User: The target is a DUF6876 domain-containing protein: MHITQGIKHLASDRHCYWLIDAIRSYQPQLRKKQDLVEFQLWELTVDLDKSTAVLTCKADKNEPPSVEQHIEFTDYPEKTAKFYVCDDVLMLPEEY

The starting minibinder is: MREEFEEEILKFFKEAYKYKISDENKEIMEEALEEVFSIAEEKDSTALEYKNLFLNFKNIVMSLLR

Here is the predicted structure of the unmutated complex.
């Protein structure tokens, strides 16, 4: 899996290489379905009060998650973060 | 910390093989293991980063045993 310069800057700025690692770890499973090879919508939803989160992956915003992972602890500083993986490239939505 | 992480991953992986697993899911599990080892090899990670990576791997394996 490759990452854009925007993702590198975000990961350094937010100290969230663990999130990139998580997304990368799911790629062997997800690449078995062509729709998920072409497009993955990743979303991190953070409970800032509890320092917990849910990480999801969808093939389309209108489909149920192909991945749903509960994160017991994160200090990610924002309530939500969205990413795309397209043809093995992790990017920000504005880079799509 | 990397060697200890890799030992825990392999221990968990071996326990998963006690279950009846389709050939397709077995391949996915093996590829996921390879990816996780590559991630661990490429950088020095903190204890929390290794814990999160292990939990990610456990979630993947458990989803394939269903």
């Amino acid at each position: 899996m490759h990452i854009t310069q925007g993702i590198k800057h975000l990961a350094s700025d937010r100290h969230c290489y663990w999130l990139i690692d998580a997304i990368r770890s799911y790629q062997p499973q997800l690449r078995k379905k062509q729709d998920l090879v072409e497009f993955q919508l990743w979303e991190l939803t953070v409970d800032l009060d509890k320092s917990t989160a849910v990480l999801t992956c969808k093939a389309d915003k209108n489909e149920p998650p192909s991945v749903e992972q509960h994160i017991e602890f994160t200090d990610y500083p924002e309530k939500t973060a969205k990413f795309y993986v397209c043809d093995d490239v992790l990017m920000l939505p504005e880079e799509y | 910390m990397r060697e200890e992480f890799e030992e825990e991953i392999l221990k968990f992986f071996k326990e998963a093989y006690k279950y009846k697993i389709s050939d397709e899911n077995k391949e996915i599990m093996e590829e996921a293991l390879e990816e996780v080892f590559s991630i661990a090899e490429e950088k020095d990670s903190t204890a929390l980063e290794y814990k999160n990576l292990f939990l990610n791997f456990k979630n993947i394996v458990m989803s394939l045993l269903r």

All structures here, and all verdicts on whether binding rises, falls or holds, are computed rather than measured.

True or false: relative to the starting design, N52V would favor binding.

Model: False; predicted binding is about the same, so the start remains the running best. In binder helix 3, Asn52 only grazes target Trp18 and Gln69. Valine rests against Trp18, as binder Glu49 now does, but the added packing brings no clear benefit.

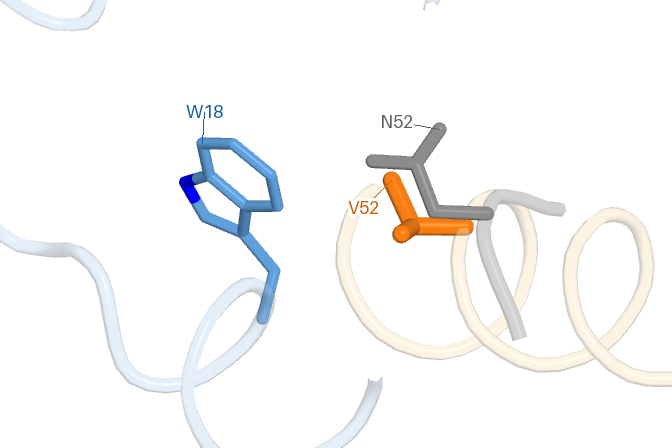
N52V beside target Trp18, with the old side chain in gray, the new one in orange and the target in blue. These views use one predicted model apiece and draw its polar contacts as dashes; some don't hold up in repeat predictions, and the text doesn't count them.

User: Predict the consequence of I39R for target engagement.

Model: Probably far weaker engagement. Ile39, in binder helix 2, lies against target Asp21, Arg24 and Ser25, and the variant cannot be placed reliably. A long, positive side chain may fit poorly so near Arg24.

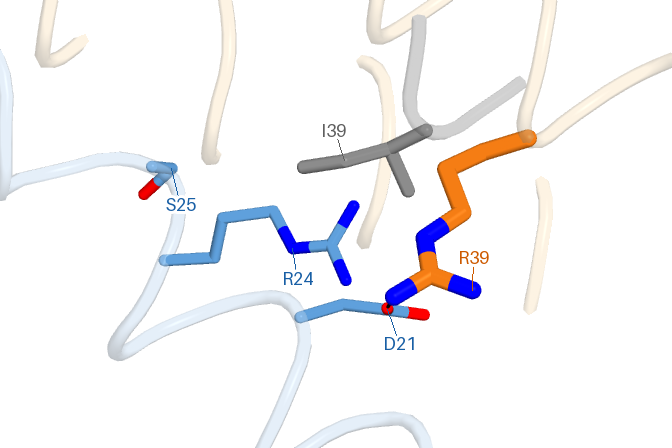
I39R with target Asp21, Arg24 and Ser25.

User: Does A32M undermine what the running best already does well?

Model: Yes, predicted binding falls sharply. Ala32 in binder helix 2 lightly brushes target Ser25 and Pro28. With methionine, no convincing complex emerges, which suggests too little room for a long side chain.

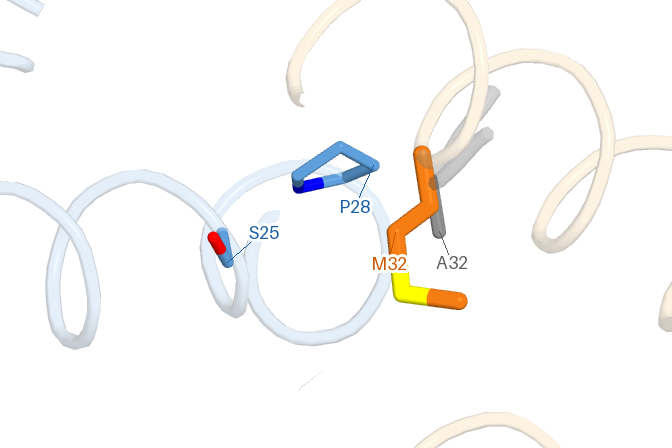
A32M with target Ser25 and Pro28.

User: Rank N56D against the running best: which binds more strongly?

Model: The running best, by a wide predicted margin. Asn56 in binder helix 3 sits against target Ala22 and Gln69, hydrogen bonding to the latter. The variant has no dependable binding mode. Aspartate is similar in size, so its charge or the loss of the amide donor is the likely problem.

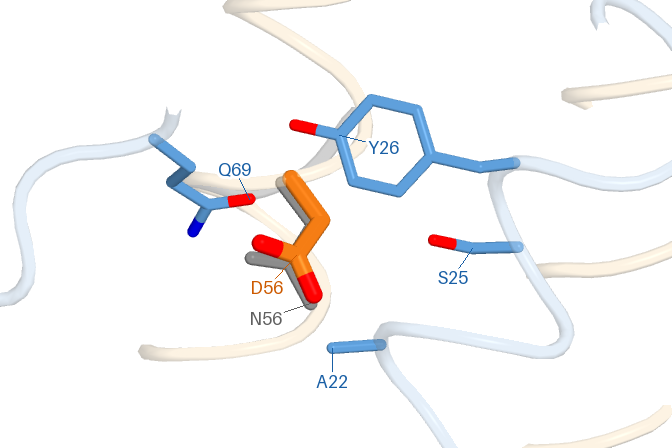
N56D laid onto the earlier design's pose, with target Ala22, Ser25, Tyr26 and Gln69.

User: Assuming the E35Q variant were built, would it beat the running best?

Model: Probably not; it is expected to fall short. Glu35 in binder helix 2 contacts target Arg24 and Pro28 and forms a salt bridge with the arginine. Neutral glutamine keeps only Pro28, so the negative charge appears to matter.

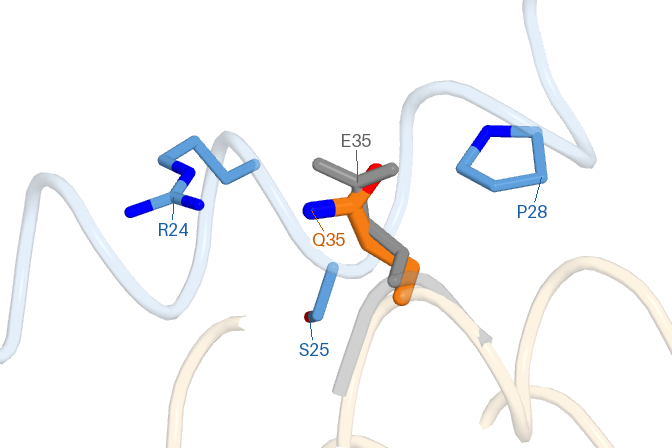
E35Q with target Arg24, Ser25 and Pro28.

User: Will I28L let the binder engage the target more strongly?

Model: No, about as strongly in the predictions, so it is not kept. Either hydrophobic isomer reaches from binder helix 2 to target Gln29 and Lys32. Binder Glu31 loses its salt bridge to target Arg31, at no evident cost.

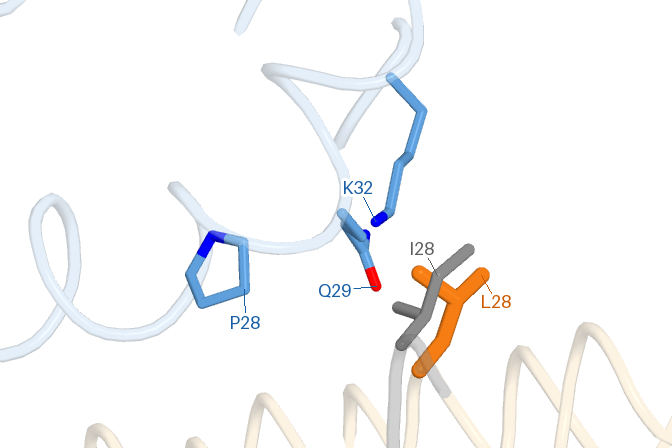
I28L with target Pro28, Gln29 and Lys32.

User: True or false: relative to the running best, A32T would favor binding.

Model: True; predicted binding improves, and A32T joins the running best. Like alanine, threonine only skims target Ser25 and Pro28, so its own contacts do not explain the gain. Elsewhere in helix 2, binder Glu27 gains a salt bridge to target Lys32, perhaps through a small shift in how the helix sits.

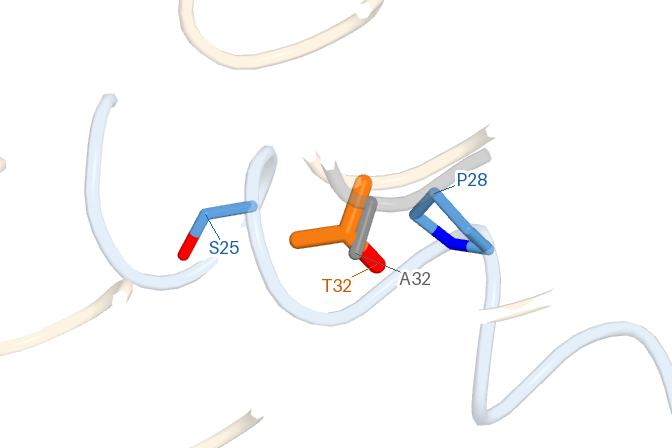
A32T with target Ser25 and Pro28.

User: Predict the consequence of E42D for target engagement.

Model: Probably much weaker engagement. Glu42 in binder helix 2 forms a salt bridge with target Arg24. Aspartate has the same charge but is one carbon shorter and hardly reaches it. The hydrogen bond from binder Asn59 to target Tyr26 also disappears.

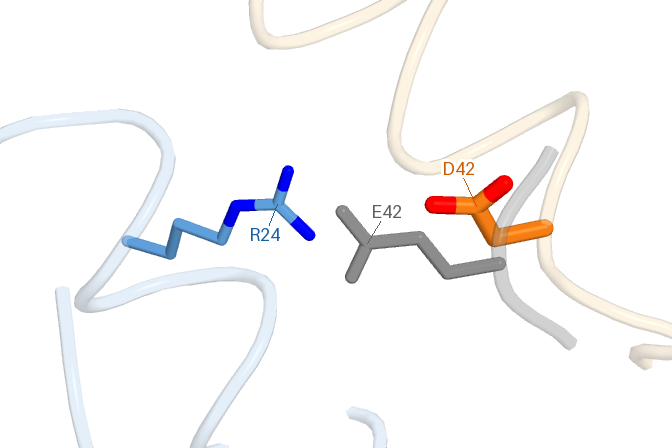
E42D with target Arg24.

User: Does E31R/E42Q undermine what the running best does well?

Model: Yes, severely, according to the predictions. In binder helix 2, Glu31 rests on target Pro28 and pairs with target Arg31 and Lys32, while binder Glu42 pairs with target Arg24. The variant finds no reliable placement. Reversing one charge and removing another plausibly spoils the match to this basic surface, though neither mutation can be blamed alone.

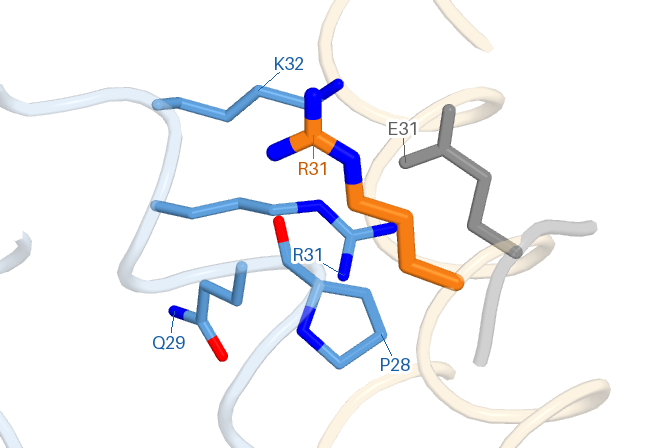
E31R laid onto the earlier design's pose, with target Pro28, Gln29, Arg31 and Lys32.

User: Rank S38H/N59P against the running best.

Model: The running best is predicted to bind far more strongly. Binder Ser38 in helix 2 hydrogen bonds to target Arg24, and binder Asn59 in helix 3 to target Tyr26. Both bonds vanish, leaving histidine in faint contact with Arg24 and proline with target Gln69. Proline may also distort its helix, but this step cannot separate the effects.

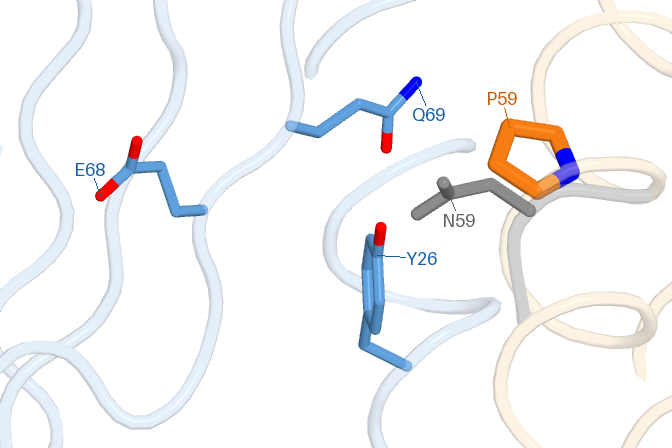
N59P with target Tyr26, Glu68 and Gln69.

User: If the I60V variant were built, would it beat the running best?

Model: Probably not; its modelled binding is weaker. Ile60 in binder helix 3 covers target Ser25 and Tyr26. Valine, one carbon smaller, retains only Tyr26 and seems to leave the patch underfilled.

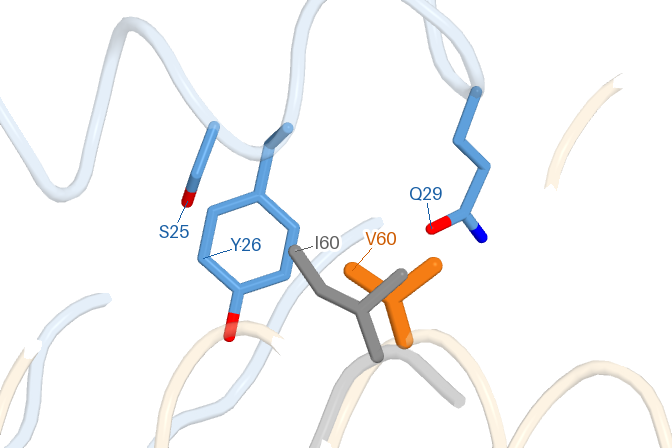
I60V with target Ser25, Tyr26 and Gln29.

User: Will S38R let the binder engage the target more strongly?

Model: No, computed binding is about level, and serine stays. The hydrogen bond from binder Ser38 to target Arg24 gives way to two positive charges close together. The contacts do not explain why this is tolerated, but that bond appears dispensable.

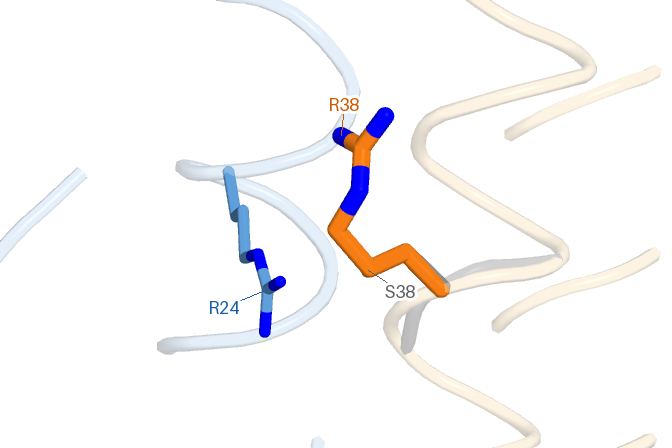
S38R with target Arg24.

User: True or false: I60L would favor binding over the running best.

Model: False; it is predicted to disfavor binding heavily. Leucine keeps target Tyr26 but trades target Ser25 for Gln29, and binder Ser38 loses its hydrogen bond to target Arg24. Both valine and leucine give up Ser25, suggesting that isoleucine's particular shape matters here.

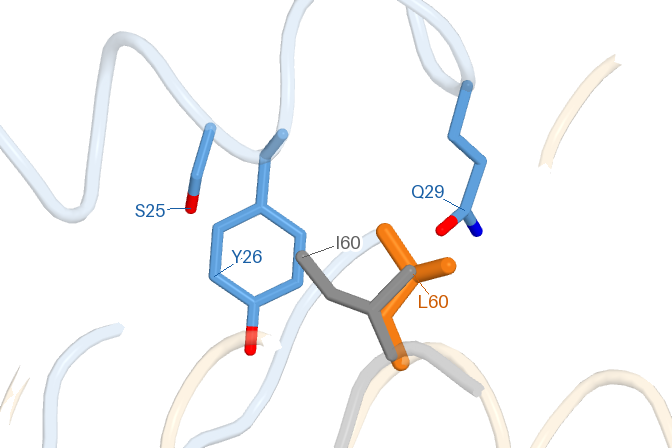
I60L with target Ser25, Tyr26 and Gln29.

User: Predict the consequence of K43R/L48Y for target engagement.

Model: Probably stronger engagement, and both mutations enter the running best. In the binder's loop, Arg43 preserves lysine's salt bridge to target Asp21 and adds packing against target Tyr17. In binder helix 3, Leu48 has no consistent contact going into this step, whereas tyrosine nestles against target Trp18 and Phe73 and hydrogen bonds to the Phe73 backbone.

Flat side chains plausibly suit these aromatic neighbors, though either mutation or both could supply the gain. It comes despite the loss of the bond between binder Asn59 and target Tyr26.

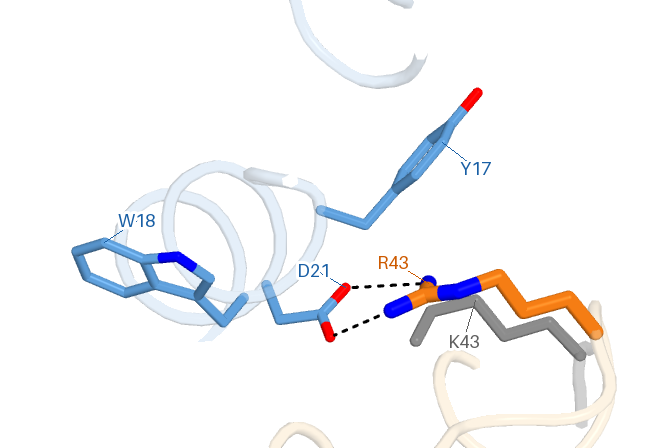
K43R with target Tyr17, Trp18 and Asp21.

User: Does E31D undermine what the running best already does well?

Model: No, it is expected to keep pace, though it is not adopted. Binder Asp31 still lies on target Pro28 and pairs with target Arg31, losing only the bridge to target Lys32. That lysine also has binder Glu27 as a partner, which may soften the loss.

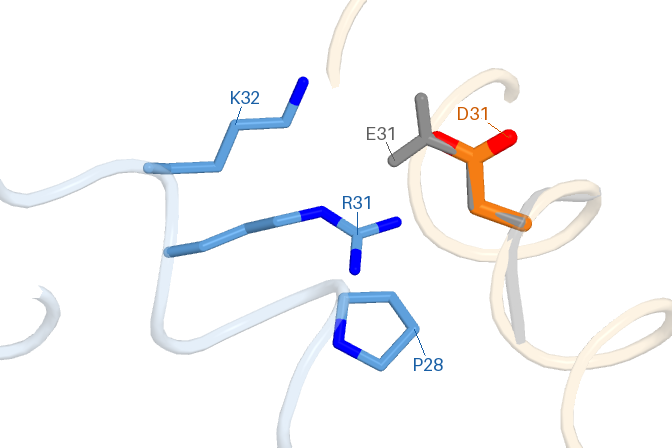
E31D with target Pro28, Arg31 and Lys32.

User: Which binds more strongly, T32D/Y48Q or the running best?

Model: The running best, and the predicted gap is large. The variant yields no trustworthy complex. Glutamine removes the binder's ring from target Trp18 and Phe73, while aspartate puts a charge where binder Thr32 grazes target Ser25 and Pro28. Either could be responsible.

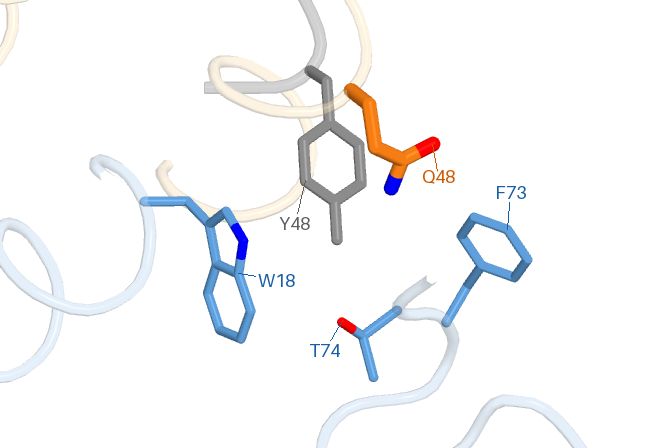
Y48Q with target Trp18, Phe73 and Thr74.

User: Assuming the E41K variant were built, would it beat the running best?

Model: Probably not; they are predicted to be even, so glutamate stays. Neither side chain at this position in binder helix 2 makes lasting contact with the target, which is presumably why reversing the charge matters so little.

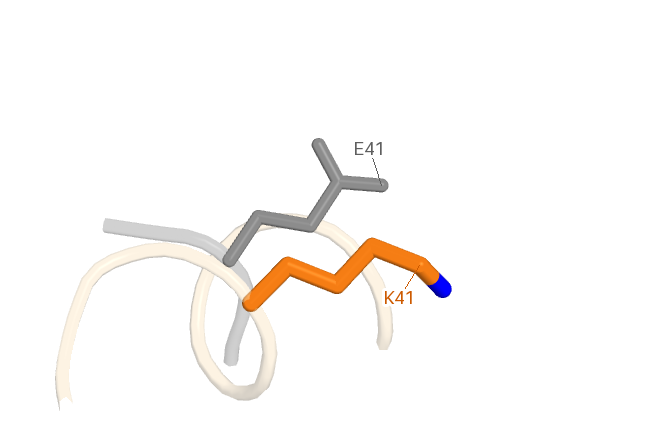
E41K, with no target residue close enough to be drawn.

User: Will E35D let the binder engage the target more strongly?

Model: No, far less strongly in the predictions. Binder Glu35 lies along target Arg24 and forms a salt bridge with it, while aspartate merely brushes target Arg24 and Pro28. Binder Ile28 picks up contact with Pro28, but binder Glu31 loses its bridge to target Lys32. Taken with E35Q, this suggests that position 35 needs both charge and reach.

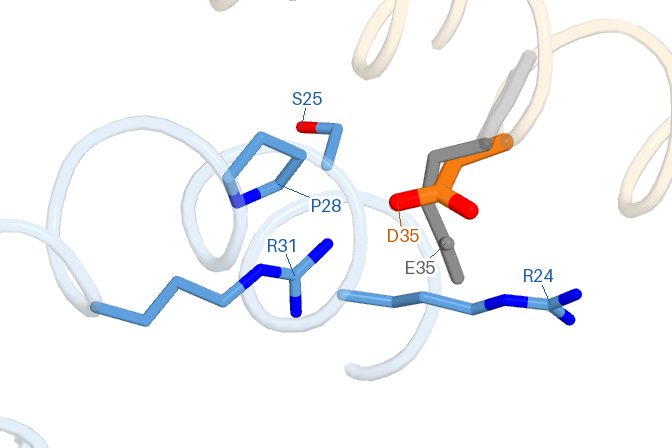
E35D with target Arg24, Ser25, Pro28 and Arg31.

User: True or false: relative to the running best, N56T would favor binding.

Model: True; modelled binding improves, making this the running best. Threonine keeps asparagine's contact with target Ala22 and its hydrogen bond to target Gln69, and adds packing against target Tyr26 and Gln69. Binder Asn59 also regains its bond to Tyr26. A neutral side chain with both a hydroxyl and a methyl seems to suit this partly polar patch.

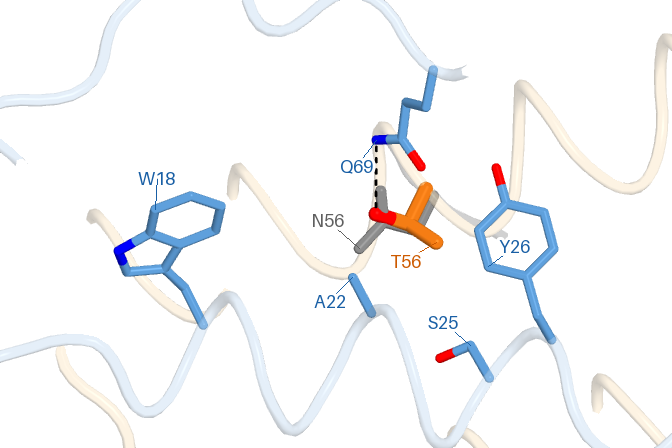
N56T with target Trp18, Ala22, Ser25, Tyr26 and Gln69.

User: Which design is best overall?

Model: The one carrying A32T/K43R/L48Y/N56T, which has a confidently modelled interface and is predicted to bind far better than the start: MREEFEEEILKFFKEAYKYKISDENKEIMEETLEEVFSIAEERDSTAYEYKNLFLTFKNIVMSLLR

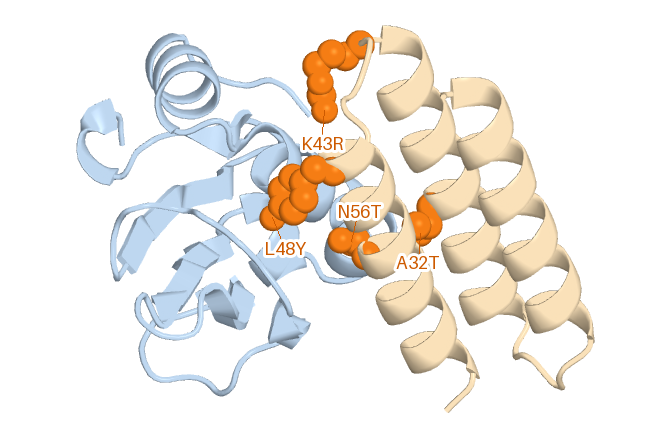
The whole final complex, with the target in pale blue, the binder in pale orange and the side chains changed by A32T/K43R/L48Y/N56T as orange spheres.

User: What does this target want from a binder?

Model: The predictions favor acidic residues along binder helix 2, facing the target's basic side chains. Binder Glu35 and Glu42 both appear to need glutamate's length to reach target Arg24. Binder Glu27 and Glu31 together cover target Arg31 and Lys32, and position 31 tolerates aspartate. Among these charges, the favored binder residues are isoleucine or leucine at 28, threonine at 32 and isoleucine at 39.

Beyond that helix, the predictions favor binder Arg43 and Tyr48, introduced as a pair, against target Tyr17, Trp18, Asp21 and Phe73. They also favor small, neutral binder Thr56 against target Ala22, Tyr26 and Gln69, and binder Ile60 across target Ser25 and Tyr26.

On the binder, they argue against shortening Glu35 or Glu42, neutralizing Glu35, placing methionine at 32, arginine at 39 or aspartate at 56, and swapping Ile60 for even valine or leucine. E31R/E42Q, S38H/N59P and T32D/Y48Q are disfavored as pairs, while the single mutations tried at 38, 41 and 52 leave predicted binding about where it is.